# Mutating an antibody Fv against transcription-repair coupling factor

The target was transcription-repair coupling factor from Verrucomicrobiota, possibly a single domain of it: MLVHTVYFYLKPEISESEKAQFVKQVKTLEKIETVRSFYVGTPAATPDRPVIRKDYSVALTVVLDDLEGHDIYQVHQIHKDFIANNNHLWAEVVIYDAN

The starting design was an antibody Fv, numbered sequentially along each chain: VH: EVQLQESGPSLVKPSQTLSLTCSVTGDSESVGRLSWIRKFPGNKLEYMGYINNGGSTDYHPSLKSRISITRDTSKNQYYLQLNSVTTEDTATYYCASFRHGVWGAGTTVTVSS VL: DIVLTQSPATLSVTPGDSVSLSCRASQSVSIFLHWYQQKSHESPRLLIKYATKLLSGIPSRFSGSGSGTDFTLSINSVETEDFGMYFCQQGNYDPKTFGGGTKLEIK

Predicted structure:
């Protein structure tokens, strides 16, 4: 298993409707056949605690079989199109990969 | 090892709803996305859509107005409904997991009066 | 949609012959081309994924090659159990699309 976790920090001028459209674009990544499990969301309304980060705009978790599955995911046309069509929307992307 | 098996009626009348079941056995938890595909007479294959483990669906645009894919997690079953069928919907219908590369054997449905 | 063109439509051979089946894509599908075998009244069986990766349990007489637009499935020394339909499938673009198939039959 490889767990690929991505936090998108959208630019401050991005509207809520643009953010909703961005989430729809993130959801297209599930179609890549190496994706085992797929979850996308925004900061949850859990109680505030110092260790809880809620400053991101959109969170993505993708579970892949292994490093090969991750490499295939990265080069897939759907992933390339996602980056090309949406990379202007974010100020920062933070990625955590665990296995 | 995931095994898939389609079931349902082999004959449906025009304007009726085609309803099929896909039963999953073996490592059913790993299916993730269950897809439906059909093979027309003449061997043309058409991807129809999927349902994921959270219940979200994605449908081929040409079918979106009349297709419904659902699931029953307690039974490890997935369902295809295709409304308002015509003779053009005559095909062999398959369920599949593309992540595993596993398909059912298919069920042939004829739409005829 | 990506069109996959398989040739020949039918290939008649004697067991022991070596054969090559072609799949051509209307635009590049990179490595995202997969090969299936389907025998009468059976489910499709995935043989090769990502153009060249032979699945576990598939005999080593099967191999795949190519990338981009031109792909080949090769069977070195055909056995009687190999007769049936072979089709390619691309997964680089949505929707997934399929070739029309090559029927491998006994001469």
């Amino acid at each position: 298993m490889l767990v690929h976790t991505v936090y998108f920090y959208l630019k401050p001028e991005i509207s809520e409707s643009e953010k909703a459209q961005f989430v729809k674009q993130v959801k297209t990544l599930e179609k890549i056949e190496t994706v085992r499990s797929f979850y996308v969301g925004t900061p949850a309304a859990t109680p505030d605690r110092p260790v809880i980060r809620k400053d991101y705009s959109v969170a993505l978790t993708v579970v892949l079989d292994d490093l090969e599955g991750h490499d295939i995911y990265q080069v897939h046309q759907i992933h390339k199109d996602f980056i090309a069509n949406n990379n202007h929307l974010w100020a920062e992307v933070v990625i955590y990969d665990a296995n | 090892e995931v095994q898939l098996q389609e079931s349902g009626p082999s004959l449906v009348k025009p304007s009726q709803t085609l309803s099929l079941t896909c039963s999953v056995t073996g490592d059913s938890e790993s299916v993730g996305r269950l897809s439906w595909i059909r093979k027309f007479p003449g061997n043309k294959l058409e991807y129809m859509g999927y349902i994921n483990n959270g219940g979200s669906t994605d449908y081929h645009p040409s079918l979106k107005s009349r297709i419904s894919i659902t699931r029953d997690t307690s039974k490890n079953q997935y369902y295809l409904q295709l409304n308002s069928v015509t003779t053009e919907d005559t095909a062999t219908y398959y369920c599949a997991s593309f992540r595993h590369g596993v398909w059912g054997a298919g069920t042939t449905v004829t739409v005829s009066s | 949609d990506i069109v996959l063109t398989q040739s020949p439509a039918t290939l008649s051979v004697t067991p022991g012959d070596s054969v090559s089946l072609s799949c051509r894509a209307s635009q590049s599908v990179s490595i995202f081309l997969h090969w299936y075998q389907q025998k009468s009244h059976e489910s499709p069986r995935l043989l090769i994924k990502y153009a060249t990766k032979l699945l576990s349990g598939i005999p080593s007489r099967f191999s795949g090659s190519g990338s981009g637009t031109d792909f080949t499935l090769s069977i070195n020394s055909v056995e009687t159990e190999d007769f049936g339909m072979y089709f390619c499938q691309q997964g680089n673009y949505d929707p997934k699309t399929f070739g029309g198939g090559t029927k491998l039959e006994i001469k």

The site had a largely charged side, where the heavy chain met target Glu30, Lys31, Arg36 and Asp65. The light chain reached target Lys31 and Glu33 and covered a mostly helical stretch that included Glu68, Ile72, Val75, His76 and Gln77. All structures and changes in binding described here were computed, and none was checked by experiment.

## 1. Heavy-chain position 32

Mutating heavy-chain Gly32 to Tyr, in CDR-H1, was predicted to boost binding greatly. Glycine had only grazed target Arg36, whereas tyrosine packed against it and formed a hydrogen bond. An aromatic ring with a hydroxyl suits arginine's flat, polar end, which probably explained the gain, although neighbouring contacts also rearranged. The mutation was kept.

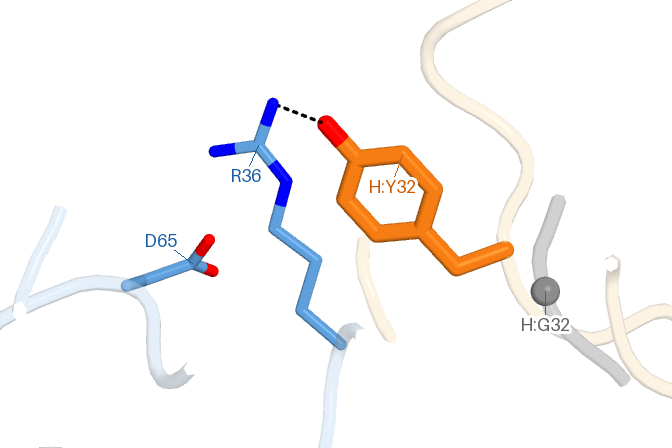
Heavy-chain Gly32 to Tyr near target Arg36 and Asp65, with the old side chain gray, the new one orange and target residues blue. Dashes in these pictures mark polar contacts in a single prediction; the discussion ignores those that don't recur across predictions.

## 2. Heavy-chain position 33 and light-chain positions 91 and 94

Heavy-chain Arg33 to Lys, with light-chain Gly91 to Ser and Asp94 to Pro, underperformed the best design so far in silico. Lysine still bonded to the target backbone and added a salt bridge with Glu30, while serine gained a hydrogen bond to target Glu33. Proline exchanged a salt bridge with target Lys31 for packing on Ile78. No single mutation could be blamed, and all were dropped.

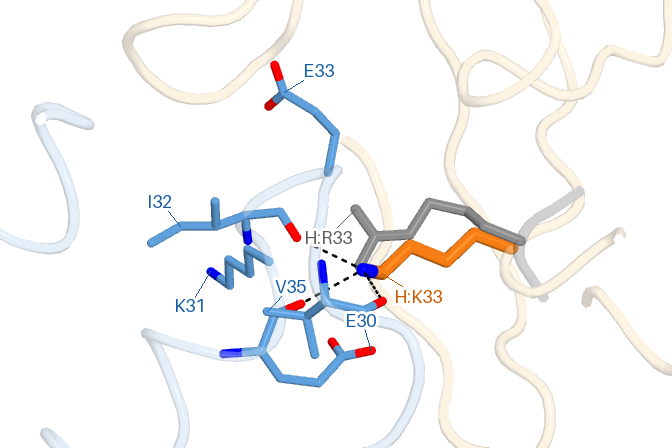
Heavy-chain Arg33 to Lys beside target Glu30, Lys31, Ile32 and Val35.

## 3. Light-chain position 94

Light-chain Asp94 to Leu, in CDR-L3, was predicted to bind better and was carried forward. The salt bridge with target Lys31 gave way to packing against both Lys31 and Ile78, and light-chain Lys96 gained a salt bridge with target Glu33. Lysine's long hydrocarbon stem, together with the isoleucine, apparently offered a surface suited to a nonpolar partner.

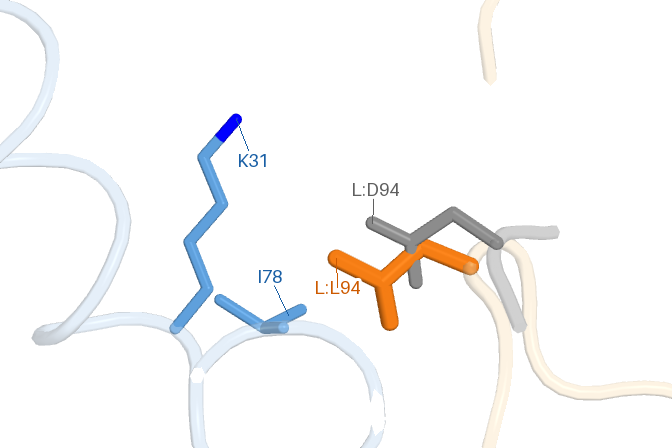
Light-chain Asp94 to Leu with target Lys31 and Ile78.

## 4. Heavy-chain position 33 and light-chain positions 92 and 93

Combining heavy-chain Arg33 to Ser with light-chain Asn92 to Ile and Tyr93 to Val was predicted to diminish binding sharply. Arginine had bonded to the backbone of target Glu30 and Lys31, and the other two residues had held target Gln77. The mutant could not be placed reliably on the target, so its contacts were unknown. Disturbing both regions may have been too costly, and the set was discarded.

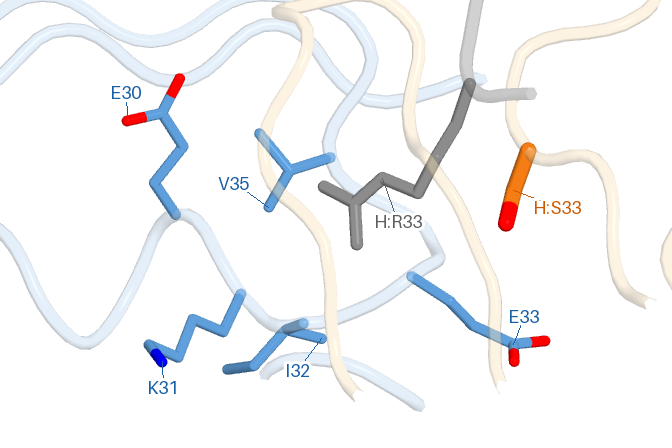
Heavy-chain Arg33 to Ser near target Glu30, Lys31, Ile32 and Val35.

## 5. Heavy-chain position 100

Heavy-chain His100 to Leu, in CDR-H3, left predicted binding essentially unchanged. Neither residue touched the target consistently. A hydrogen bond from light-chain Tyr50 to target Glu33 disappeared without evident cost, and histidine was retained.

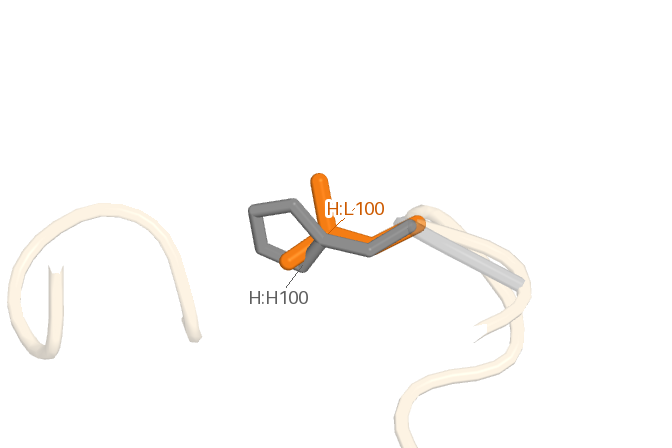
Heavy-chain His100 to Leu, with no target residue close enough to be drawn.

## 6. Heavy-chain position 50

With heavy-chain Tyr50 to Arg, in CDR-H2, the design was predicted to bind worse. Tyrosine had only brushed target Glu30 and Lys31; arginine bonded to the Lys31 backbone and paired with Glu33. However, heavy-chain Arg33 lost its own bond to that backbone and gained one at target Val35, suggesting that the arginines competed. Tyrosine stayed.

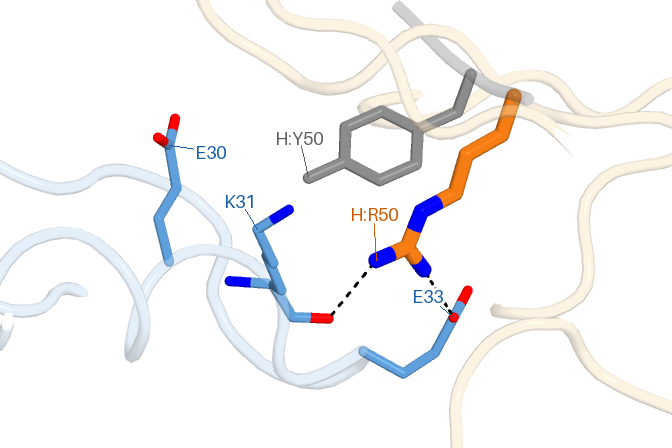
Heavy-chain Tyr50 to Arg with target Glu30, Lys31 and Glu33.

## 7. Heavy-chain position 50 and light-chain positions 31 and 50

Heavy-chain Tyr50 to Phe, together with light-chain Ile31 to Val and Tyr50 to His, underperformed by a wide margin in silico. Phenylalanine packed on target Lys31, but valine lost a marginal contact with target Val75. Histidine, in CDR-L2, still met target Ile72 but gave up tyrosine's hydrogen bond and packing with Glu33. Thinner light-chain coverage may have mattered, though no mutation was isolated. None was kept.

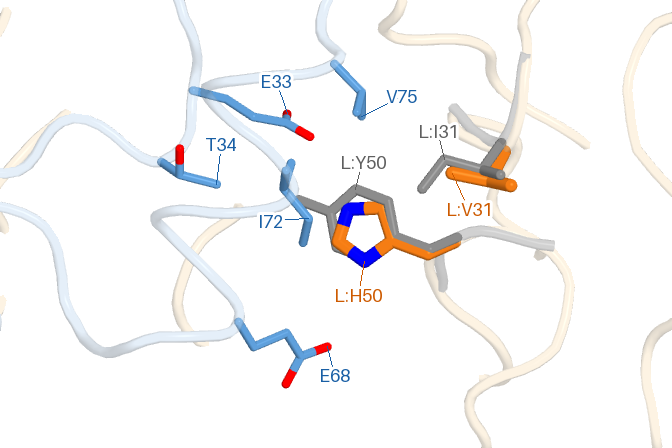
Light-chain Tyr50 to His and Ile31 to Val near target Glu33, Ile72 and Val75.

## 8. Light-chain position 94

Light-chain Leu94 to Tyr was predicted to diminish binding. Tyrosine preserved the packing on target Lys31 and Ile78 and added a hydrogen bond to the Lys31 backbone, so the contacts did not explain the loss. The larger ring perhaps fitted less comfortably, and leucine remained.

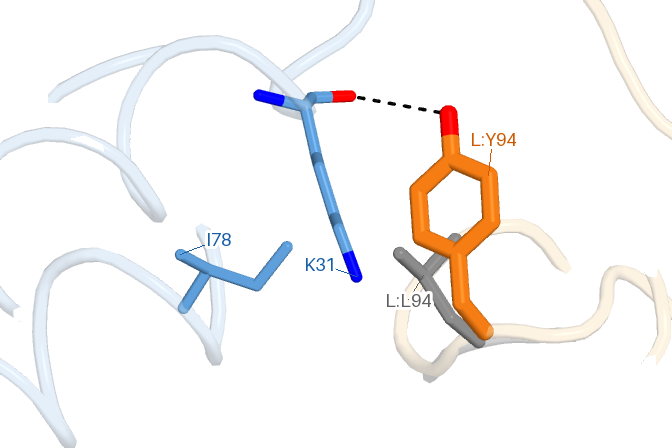
Light-chain Leu94 to Tyr with target Lys31 and Ile78.

## 9. Light-chain position 53

Light-chain Lys53 to Gln, in CDR-L2, performed about as well in silico as the best design so far. A hydrogen bond replaced the salt bridge and packing with target Glu68, suggesting that a neutral polar partner sufficed there. The mutation was not adopted.

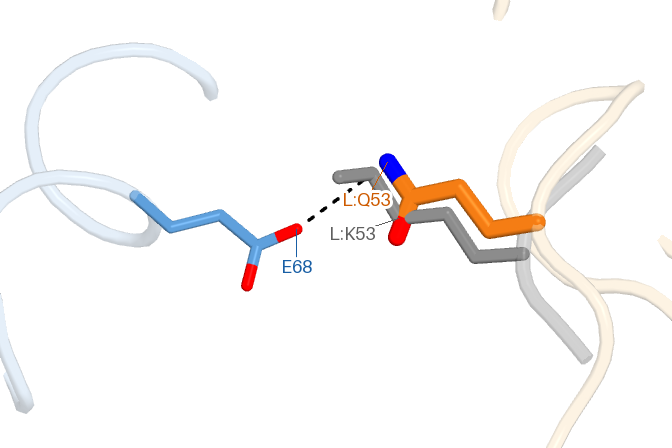
Light-chain Lys53 to Gln with target Glu68.

## 10. Light-chain position 94

For light-chain Leu94 to Pro, much worse binding was predicted. Proline still touched target Ile78 but no longer reached Lys31. Its short ring also constrains the backbone, which may have altered CDR-L3. Leucine was again retained.

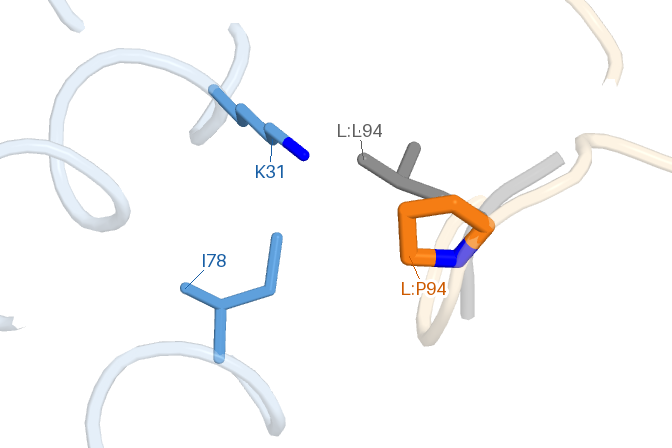
Light-chain Leu94 to Pro with target Lys31 and Ile78.

## 11. Heavy-chain position 50 and light-chain positions 91 and 96

Heavy-chain Tyr50 to Trp, with light-chain Gly91 to Ser and Lys96 to Ala, outperformed the best design so far in silico. Tryptophan packed on target Lys31, which tyrosine had scarcely reached. Alanine surrendered the salt bridge with target Glu33, but serine hydrogen-bonded to that glutamate while preserving the backbone bond to target His76. Heavy-chain Phe98 also packed on Glu33, and heavy-chain Arg33 added a bond to the target Ile32 backbone. All three mutations were carried forward, with the credit undivided.

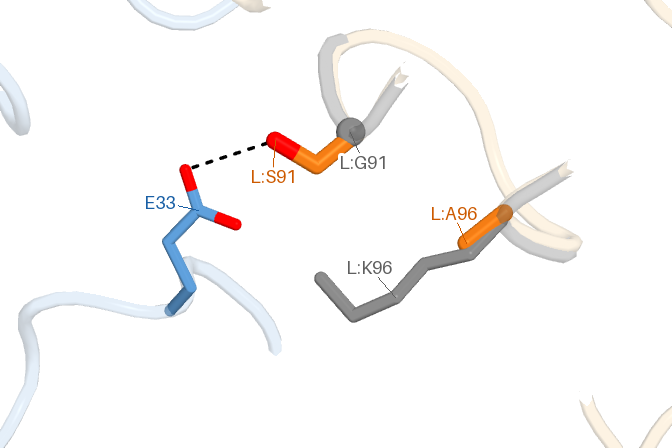
Light-chain Gly91 to Ser and Lys96 to Ala around target Glu33.

## 12. Light-chain position 92

Light-chain Asn92 to Val, in CDR-L3, was predicted to bind far worse and was dropped. Valine packed on target His76 and Gln77 but could not reproduce asparagine's hydrogen bond to the Gln77 backbone, a likely source of the loss. Heavy-chain Tyr32 also moved its hydrogen bond from target Arg36 to Asp65.

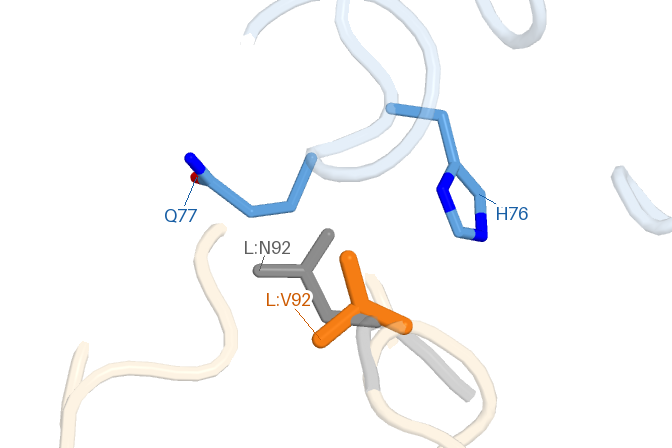
Light-chain Asn92 to Val with target His76 and Gln77.

## 13. Light-chain position 92

Light-chain Asn92 to Arg underperformed in silico. Arginine packed on target Gln77 and hydrogen-bonded to it, but no longer through the target backbone. It also brought a positive charge near target Lys80, probably adding repulsion. Asparagine stayed.

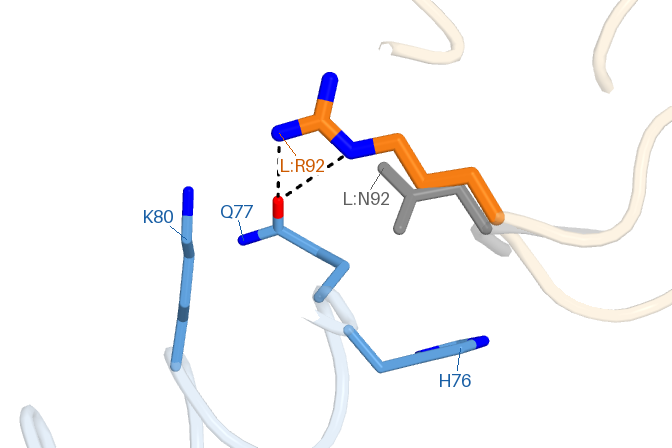
Light-chain Asn92 to Arg with target His76, Gln77 and Lys80.

## 14. Heavy-chain position 52 and light-chain positions 31 and 34

Heavy-chain Asn52 to Thr, combined with light-chain Ile31 to Phe and His34 to Ile, was predicted to diminish binding greatly. Threonine kept the hydrogen bond to target Glu30 and added packing, phenylalanine reached target Ile72 and Val75, and isoleucine lost only a faint contact with target Glu33. These contacts did not account for so large a decline, and the set was discarded.

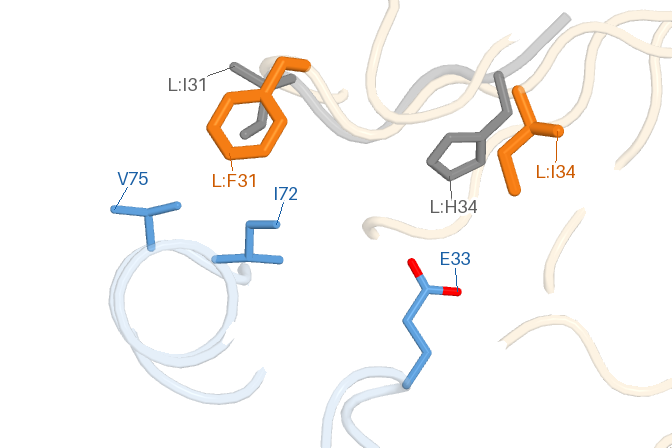
Light-chain Ile31 to Phe and His34 to Ile near target Glu33, Ile72 and Val75.

## 15. Light-chain position 92

Light-chain Asn92 to Gly was predicted to bind worse and was not kept. Lacking a side chain, glycine made only glancing contact with target His76 and Gln77. Valine, arginine and glycine had now each lost the bond to the Gln77 backbone, which pointed to its importance.

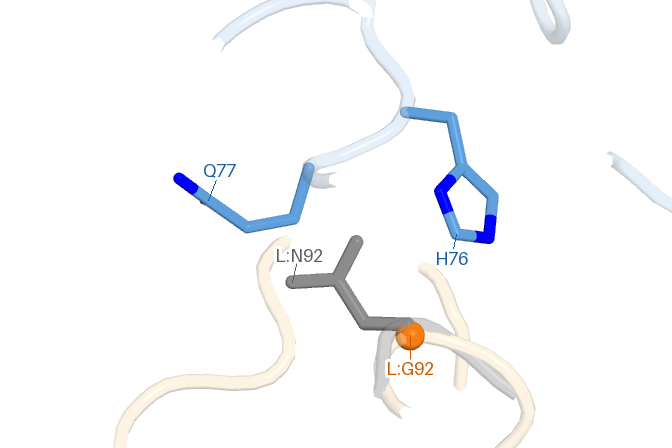
Light-chain Asn92 to Gly with target His76 and Gln77.

## 16. Light-chain position 32

Light-chain Phe32 to Tyr, in CDR-L1, underperformed in silico. The ring still packed on target Ile72, Val75 and His76, and the hydroxyl bonded to the backbone of Ile72 and His76, while light-chain Asn92 lost its packing on target Gln77. The new bonds may not have repaid the cost of accommodating a polar group, so phenylalanine remained.

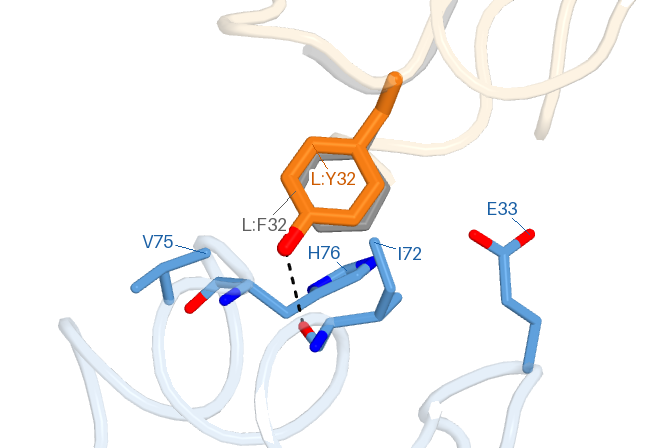
Light-chain Phe32 to Tyr with target Ile72, Val75 and His76.

## 17. Heavy-chain position 33

Heavy-chain Arg33 to Tyr, in CDR-H1, was predicted to diminish binding. Tyrosine bonded to the backbone of target Glu30 and Ile32 but missed Lys31, and heavy-chain Phe98 lost its packing on target Glu33. Arginine's broad, charged array of hydrogen-bond donors probably suited this backbone better, and it was retained.

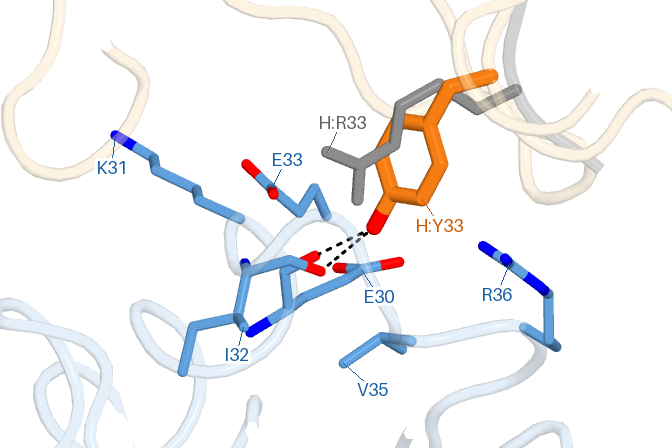
Heavy-chain Arg33 to Tyr beside target Glu30, Lys31, Ile32 and Glu33.

## The final design and the target's preferences

The best design overall came from trial 11: VH: EVQLQESGPSLVKPSQTLSLTCSVTGDSESVYRLSWIRKFPGNKLEYMGWINNGGSTDYHPSLKSRISITRDTSKNQYYLQLNSVTTEDTATYYCASFRHGVWGAGTTVTVSS VL: DIVLTQSPATLSVTPGDSVSLSCRASQSVSIFLHWYQQKSHESPRLLIKYATKLLSGIPSRFSGSGSGTDFTLSINSVETEDFGMYFCQQSNYLPATFGGGTKLEIK

It carried heavy-chain Gly32 to Tyr and Tyr50 to Trp, and light-chain Gly91 to Ser, Asp94 to Leu and Lys96 to Ala. It was predicted to bind far better than the start, with a confidently modelled interface.

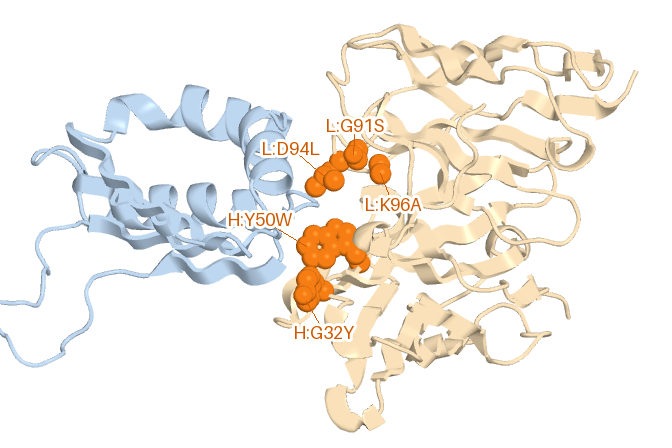
The final complex, with the target pale blue, the binder pale orange and side chains that differ from the start as orange spheres.

On the heavy chain, the predictions favored tyrosine at 32 against target Arg36, and arginine at 33 along the target backbone from Glu30 to Ile32. Heavy-chain Asn52 and Ser56 held target Glu30, while heavy-chain Asp58 and Arg99 paired with target Lys31 and Asp65, respectively.

On the light chain, they favored a plain aromatic ring at 32 over target Ile72, Val75 and His76, a small amide at 92 for the Gln77 backbone, and a medium aliphatic side chain at 94 spanning Lys31 and Ile78. Heavy-chain Trp50 with light-chain Ser91 and Ala96 was supported only as a set. Light-chain 53 and heavy-chain 100 tolerated the replacements tried.

The predictions argued against replacing heavy-chain Arg33 or light-chain Asn92, against arginine at heavy-chain 50, and against aspartate, tyrosine or proline at light-chain 94. They also discouraged adding polar groups merely to gain contacts, since several designs with new hydrogen bonds or salt bridges were predicted to bind worse.